A minibinder for the Brachyspira PTS transporter subunit EIIB

The starting design is a helical minibinder of 91 residues that lays its second helix across the strands of its target, the PTS transporter subunit EIIB from Brachyspira. All structures and binding outcomes described here come from computation, not measurement.

Target sequence: MDIKKIASDIVQVAGKENIISVSSCATRLRLIVKDRSLIDDAKMQAIDGVNGVFFNSNQYQIVLGTEIVKNVYDAVVALGVSGINK

Starting binder sequence: GPGGEVELSPELEAKLEIFEEHAEEFDKAFDYDNASPEDKRLFLFFVKLDAAAMDSDAELKKVVKEHPEEFKQVIAFIKAFMAELKKKKAQ

Predicted structure:
Amino acid sequence: MDIKKIASDIVQVAGKENIISVSSCATRLRLIVKDRSLIDDAKMQAIDGVNGVFFNSNQYQIVLGTEIVKNVYDAVVALGVSGINK
Amino acid sequence: GPGGEVELSPELEAKLEIFEEHAEEFDKAFDYDNASPEDKRLFLFFVKLDAAAMDSDAELKKVVKEHPEEFKQVIAFIKAFMAELKKKKAQ
């Protein structure tokens, strides 16, 4: 599984300028986004390693599982997205 | 408020209390990558419930009312998972 490609695809589908910040939990990547309507759920779900997508309030949540989630988070931050994990 | 509230049966309300009691610990402890395909599907429904709960109690109850059988399955799964987790911690 190519972590850098997964991260790049997520950022492209969400729109880099549409992402305010990124965080993660045990299984999910969480994007705070400006405009949820700009994100195509089907395209996001089609990304390799994505097991499901959910939206609540202003967070777009992407289920990546336990193995890759931290590495994808780091790769998204490396693409210039503001990370809010501590 | 009184307008627009979702009502659940007493059975579903009791199961909702089980969800609320265990959701955080279950979420942190569940090993998604090593789970069976069926358990992965149940976890994805759990994530749907958790996301709705972050919005409001009304949104959570709406998901439960729309998918009562999946909700019952997830609650049974969480109960079994938490019982096994407690057994392992006692070893």

Along helix 2, the binder's Leu44, Val47 and Lys48 gather around target Phe54, while binder Phe43 rests against target Thr27. Farther along, the binder's Ala51, Met54 and Asp55 meet target Asn56. Two binder aspartates, Asp27 and Asp50, form salt bridges with target Arg28, and a binder loop brings Tyr32 and Asp33 up to target Gly65.

Each trial makes replacements in the best binder so far, called the reference, and is judged against it.

Q: Trial 1 makes Tyr32Phe in the loop and Ala51Val in helix 2. What happens?

A: The pair is predicted to boost binding, and both replacements enter the reference. Phe32, lacking tyrosine's hydroxyl, stays against target Asn51 and trades target Gly65 for Val63. Val51 keeps alanine's contact with target Asn56, adds a backbone hydrogen bond to it and reaches target Phe54. Binder Val47 also gains contact with target Val63. Fuller coverage of this nonpolar patch probably helps, though neither replacement can be credited alone.

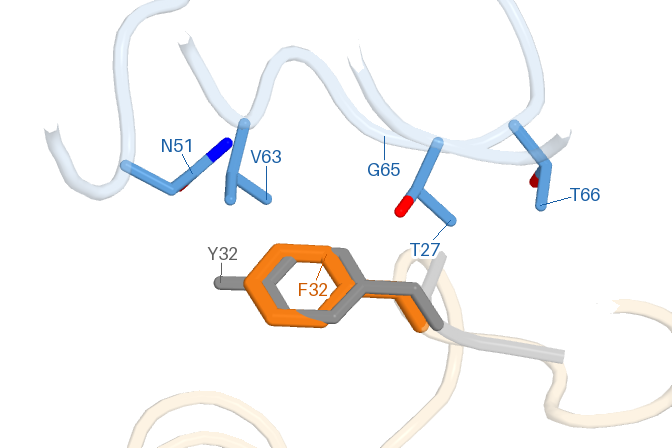
Tyr32Phe near target Asn51, Val63 and Gly65, with the old side chain gray, the new one orange and target residues blue. Each close-up shows one of several predicted models, with close polar atoms joined by dashes; the text goes by what most predictions agree on, which may be fewer bonds.

Q: How do Leu44Phe and Asp50Glu, both in helix 2, fare in trial 2?

A: They bring a large predicted loss and are dropped. In the reference, Leu44 nestles among target Asn51, Phe54 and Val63, and Asp50 pairs with target Arg28. The variant cannot be placed reliably, so its contacts are unknown. Both replacements keep their chemical class but add size, which suggests that fit matters here.

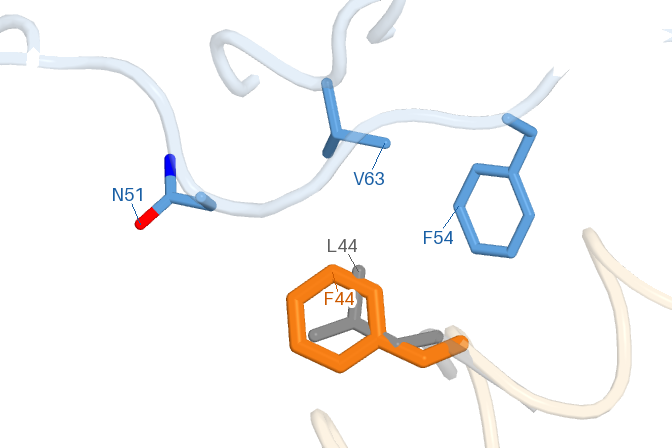
Leu44Phe with target Asn51, Phe54 and Val63.

Q: Trial 3 combines Asp50Glu, Met54Gln and Asp55Tyr along helix 2. What is the effect?

A: Binding is predicted to diminish sharply, so the reference stands. Glu50 retains the salt bridge to target Arg28, and Gln54 hydrogen-bonds to target Gln61, which methionine only grazes. Tyr55 lies against target Asn56 and Ser57 but lacks aspartate's hydrogen bonds to that serine, including its backbone. Losing those bonds is a plausible cause.

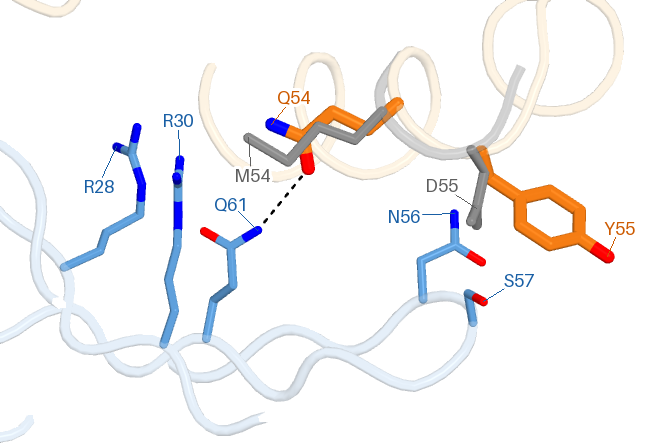
Asp55Tyr and Met54Gln with target Arg28, Arg30, Asn56, Ser57 and Gln61.

Q: What comes of trial 4, with Leu49Ala and Met54Glu in helix 2 and Lys79Glu in helix 4?

A: The result is a predicted gain, and all three are carried forward. Where Met54 only skims the surface, Glu54 forms a salt bridge with target Arg30 and hydrogen bonds with target Asn56 and Gln61. A carboxylate suits this cluster of positive charge and amide donors. That is the likeliest explanation, although positions 49 and 79, with no lasting target contact before or after, could contribute indirectly.

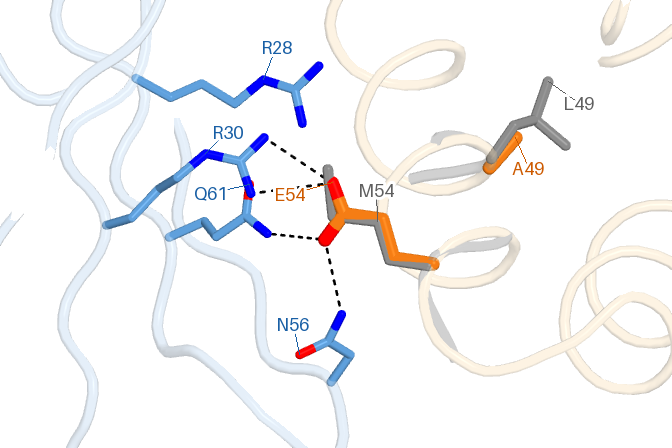
Met54Glu and Leu49Ala with target Arg28, Arg30, Asn56 and Gln61.

Q: Trial 5 alters helix 1 with Lys15Ala and Lys28Glu. How does binding respond?

A: Predicted binding is essentially unchanged, and the reference is retained. Position 15 makes no steady contact, and position 28 only brushes target Ala26 whichever charge it carries. Binder Phe32 picks up a contact with target Gly65, to no evident benefit.

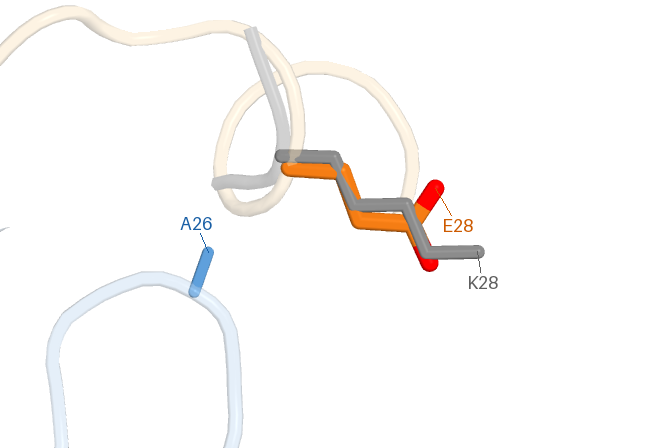
Lys28Glu beside target Ala26.

Q: Trial 6 pairs Asp27Ser in helix 1 with Asp33Glu in the loop. What follows?

A: A large predicted loss follows, and neither is kept. The reference's Asp27 pairs with target Arg28. Its Asp33 hydrogen-bonds to the backbone of target Thr66 and Glu67 and to the Thr66 side chain, despite Glu67's like charge. No dependable structure emerges for the variant complex, but serine cannot form a salt bridge, and glutamate may be too long for the target loop.

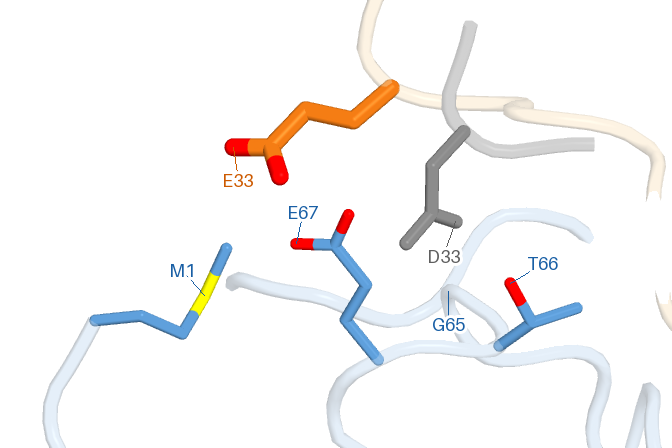
Asp33Glu with target Gly65, Thr66 and Glu67.

Q: What do Ala29Tyr in helix 1, Phe45Met in helix 2 and Gln73Lys in helix 4 do in trial 7?

A: They are predicted to diminish binding greatly and are discarded. None of these positions steadily touches the target in either design. Binder Asp55 gains a hydrogen bond to target Asn56, while binder Asp33 loses its packing against target Thr66. These shifts hardly explain the result; the binder's own fold may be disturbed.

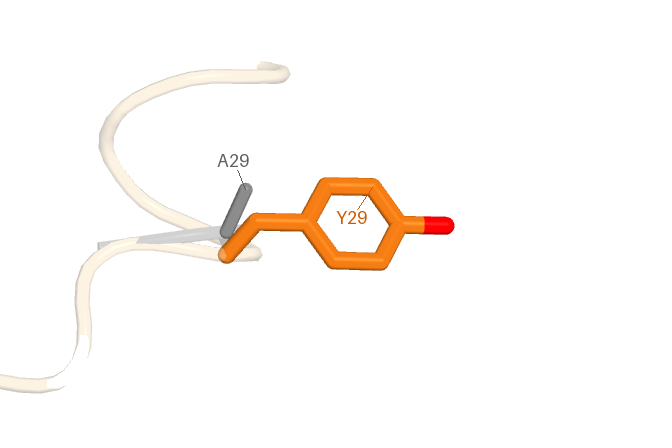
Ala29Tyr, with no target residue near enough to be drawn.

Q: Trial 8 makes Phe32Lys and Asp33Ser in the loop and Asp55Tyr in helix 2. How does it compare?

A: The predicted loss is large, leaving the reference in place. The replacements alter the ring that meets target Asn51 and the carboxylates that bond to the target loops at Thr66 and Ser57. The variant's position is uncertain, perhaps because two separate polar anchors are weakened together.

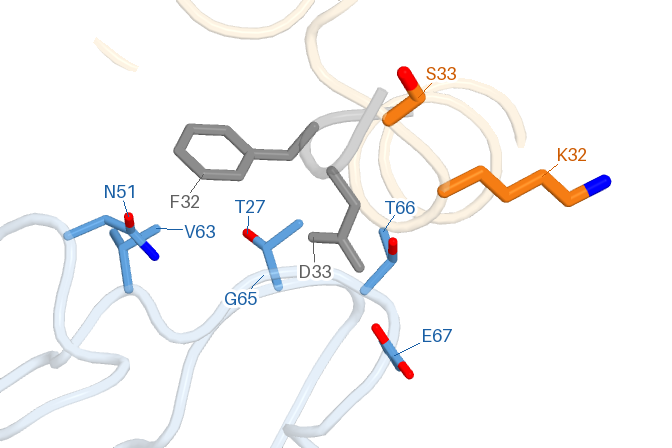
Asp33Ser and Phe32Lys, overlaid on the reference pose, with target Asn51, Gly65, Thr66 and Glu67.

Q: In trial 9, Phe32Thr in the loop joins Asp50Glu and Asp55Ser in helix 2. What results?

A: Predicted binding diminishes steeply, and the set is dropped. Thr32 barely reaches target Asn51, against which phenylalanine rests. Glu50 keeps the bridge to target Arg28, binder Glu54 gains one, and Ser55 hydrogen-bonds to target Asn56 and Ser57, though without aspartate's bond to the backbone. Meanwhile binder Asp33 loosens on target Thr66, and binder Val47 leaves target Val63. The new polar contacts apparently cannot repay these scattered losses.

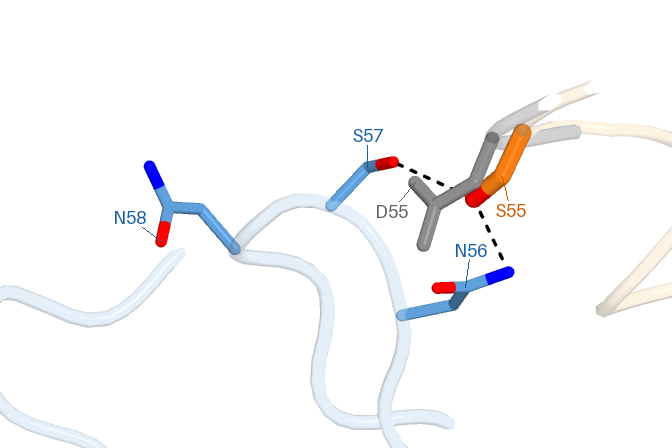
Asp55Ser with target Asn56, Ser57 and Asn58.

Q: Trial 10 introduces Asp33His in the loop with Leu44Asn and Val51Thr in helix 2. What is the outcome?

A: It is a large predicted loss, so nothing is adopted. Leu44 and Val51 both contact target Phe54 in the reference, and polar side chains of similar size probably suit that ring less well. Histidine also lacks the carboxylate that holds the target's Thr66 loop. With no trustworthy placement of the variant, these remain inferences.

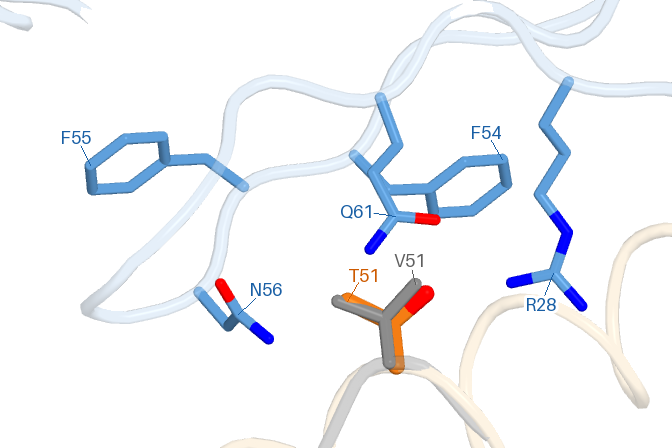
Val51Thr, overlaid on the reference pose, with target Phe54, Asn56 and Gln61.

Q: How does trial 11 turn out, with Asp33Gln in the loop and Leu44Met in helix 2?

A: The pair is predicted to diminish binding greatly and is set aside. How the variant sits is unresolved. Glutamine is longer than the aspartate bonded to target Thr66 and Glu67, and uncharged. Methionine stays nonpolar but may fit among target Asn51, Phe54 and Val63 less snugly than branched leucine.

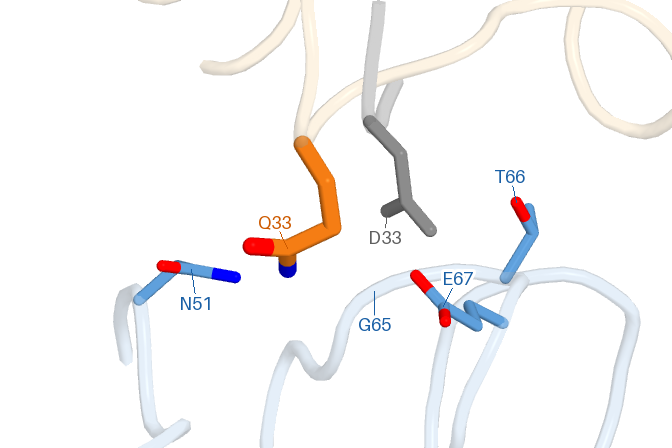
Asp33Gln with target Asn51, Gly65, Thr66 and Glu67.

Q: Trial 12 makes Lys28Val in helix 1, Asp33Asn in the loop and Asp55Leu in helix 2. What happens to binding?

A: A heavy loss is predicted, and the reference stays. The variant has no reliable arrangement on the target. Lys28 only grazes target Ala26, so suspicion falls on the other two positions. Asparagine keeps aspartate's size but swaps a hydrogen-bond acceptor for a donor, and leucine's side chain cannot hydrogen-bond to target Ser57.

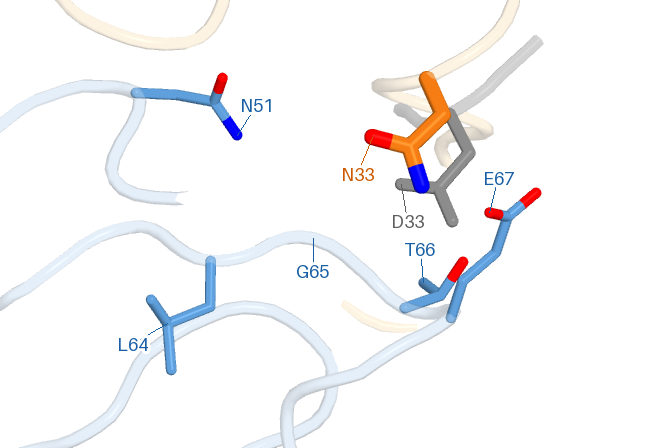
Asp33Asn with target Asn51, Leu64, Gly65, Thr66 and Glu67.

Q: What about trial 13, with Asp27Glu in helix 1, Asp33Asn in the loop and Phe46Glu in helix 2?

A: Binding is predicted to diminish sharply, and none is kept. The new contacts cannot be read with confidence. Besides altering the grip on the target's Thr66 loop, the trial lengthens a salt-bridge partner of target Arg28. Phe46 has little contact with that arginine, so a charge at position 46 may instead upset the binder's own packing.

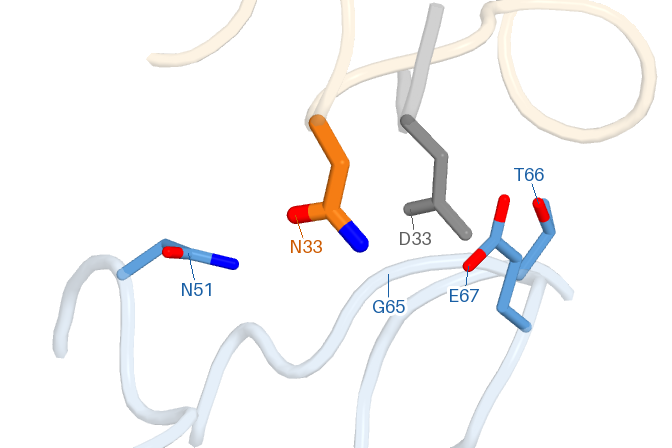
Asp33Asn beside target Asn51, Gly65, Thr66 and Glu67.

Q: Trial 14 combines Lys15Ala in helix 1, Phe43Tyr in helix 2 and Ala58Glu in helix 3. How does it fare?

A: The combination is predicted to boost binding and becomes the reference. Tyr43 preserves phenylalanine's contact with target Thr27 and adds a hydrogen bond to it, as suits a hydroxyl-bearing ring beside a small polar residue. Positions 15 and 58 lack steady target contacts before and after, and Lys15Ala is also part of the neutral trial 5. Tyr43 is thus the probable contributor, though it is not tested alone.

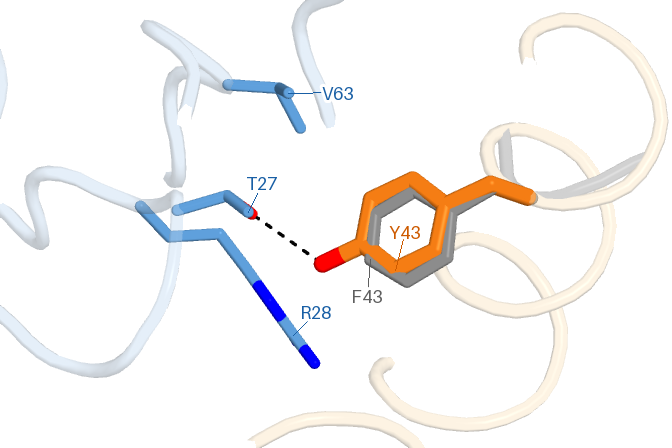
Phe43Tyr with target Thr27, Arg28 and Val63.

Q: In trial 15, what is the effect of Phe30Leu in the loop with Lys48Pro and Asp50Val in helix 2?

A: They give a large predicted loss and are dropped. Val50 forfeits the salt bridge to target Arg28, and Leu30 loses a faint touch on target Thr66. Pro48 still meets target Phe54, but proline tends to distort helices. That may be why binder Leu44 parts from target Phe54, and binder Val47 from target Arg28 and Val63. New contacts from the binder's Asp27, Asp31 and Phe32 do not appear to compensate.

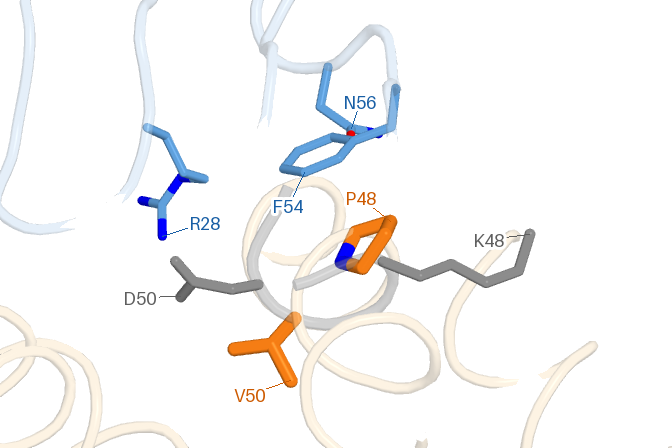
Lys48Pro and Asp50Val with target Arg28, Phe54 and Asn56.

Q: Trial 16 places Lys48Glu and Val51Ile in helix 2. What do they do?

A: They are predicted to diminish binding greatly, so the reference holds. Both positions keep their partners, including target Phe54, and binder Tyr43 gains a hydrogen bond to target Arg28. However, binder Val47 loses its packing against target Val63, as does binder Asp55 against target Ser57. Bulkier isoleucine may nudge the helix, but the contacts do not fully explain so large an effect.

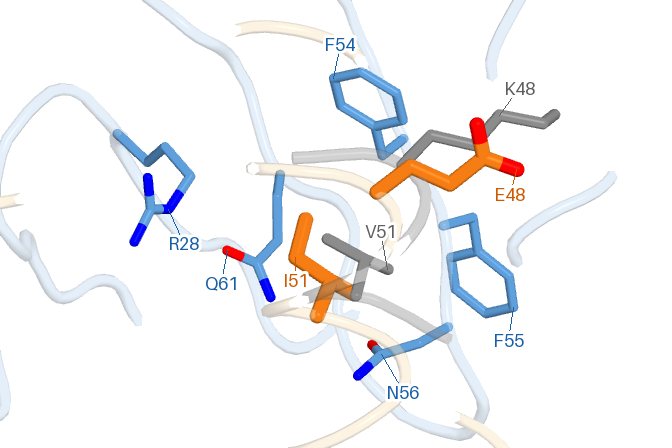
Val51Ile and Lys48Glu with target Arg28, Phe54, Asn56 and Gln61.

Q: Trial 17 brings Asp33Tyr to the loop and Leu44Tyr and Glu54Lys to helix 2. What results?

A: The predicted loss is large, and the variant is discarded. The binder sits differently: Tyr33 leaves the target's Thr66 loop for target Val33 and Phe55, and Tyr44 leaves the target's Phe54 patch for target Ile20 and Ile32. Lys54 touches target Cys25 and puts a positive charge near target Arg30, glutamate's former partner. Added bulk and repulsion plausibly disfavor the original arrangement.

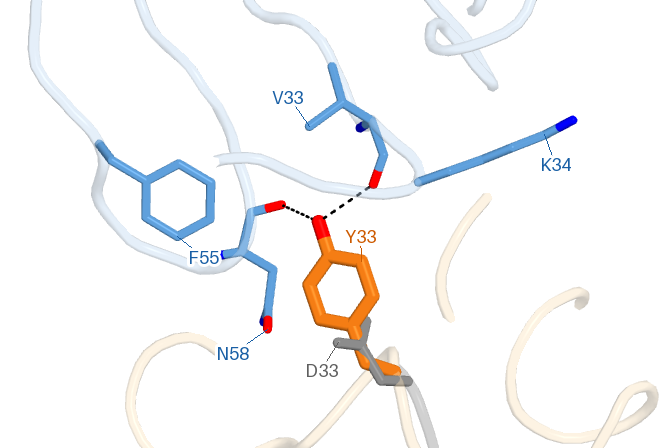
Asp33Tyr, with the reference binder overlaid on the variant's pose, near target Val33, Lys34, Phe55 and Asn58.

Q: How do Phe32Lys and Asp33Ser in the loop and Glu54Leu in helix 2 fare in trial 18?

A: Predicted binding diminishes sharply, and none is carried forward. No clear placement emerges, but leucine cannot reproduce glutamate's bonds to target Arg30, Asn56 and Gln61. The loop replacements, shared with trial 8, probably also weaken the hold around target Asn51, Gly65 and Thr66.

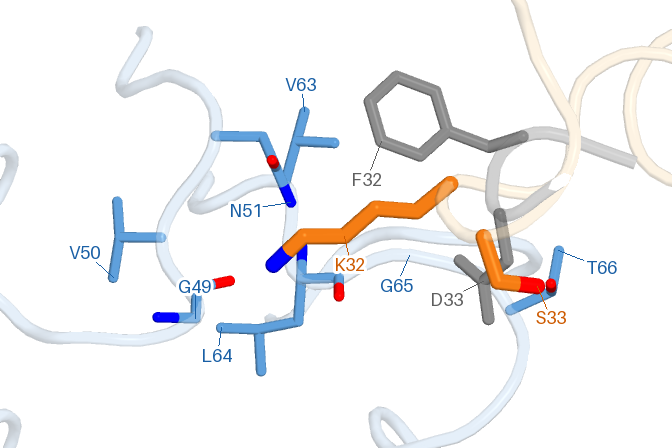
Phe32Lys and Asp33Ser, overlaid on the reference pose, with target Asn51, Val63, Gly65 and Thr66.

The best design overall comes from trial 14 and shows a large predicted gain over the start. It carries Lys15Ala, Tyr32Phe, Phe43Tyr, Leu49Ala, Ala51Val, Met54Glu, Ala58Glu and Lys79Glu, and its interface is modelled with confidence.

Final binder sequence: GPGGEVELSPELEAALEIFEEHAEEFDKAFDFDNASPEDKRLYLFFVKADVAAEDSDEELKKVVKEHPEEFKQVIAFIEAFMAELKKKKAQ

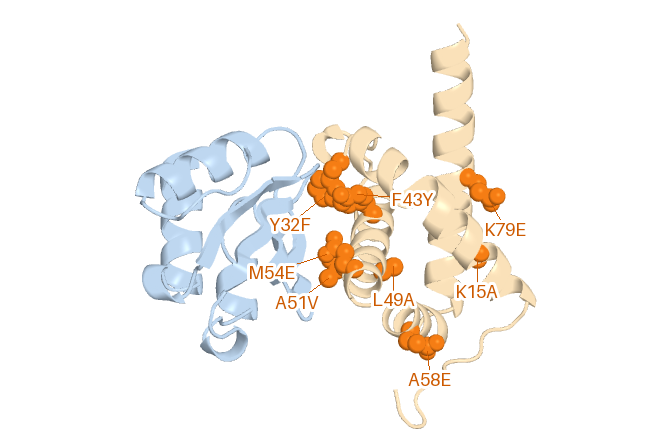
The whole final complex, with the target pale blue, the binder pale orange and side chains that differ from the start as orange spheres.

Against this target, the predictions favor a closely fitted nonpolar center bordered by acidic side chains, though every trial changes several residues, so single-position preferences are inferred. In the center, they favor binder Leu44, Val47 and Val51 over the target's Phe54 and Val63 patch, with binder Lys48 alongside. Nearby, binder Phe32 supplies a ring for target Asn51, and binder Tyr43 a ring and a hydrogen bond for target Thr27. Around the border, they favor aspartates at binder positions 27 and 50 for target Arg28, glutamate at 54 for target Arg30, Asn56 and Gln61, and aspartates at 33 and 55 for the target loops at Thr66 and Ser57.

The predictions disfavor every tested variant that replaces one of those four aspartates, even with glutamate or asparagine. They also argue against larger or polar side chains at binder positions 44 and 51, removing the ring at 32, a positive charge at 54 and proline within helix 2. Positions away from the target can matter too, and a variant that gains a salt bridge or hydrogen bond can still be predicted to bind far less well.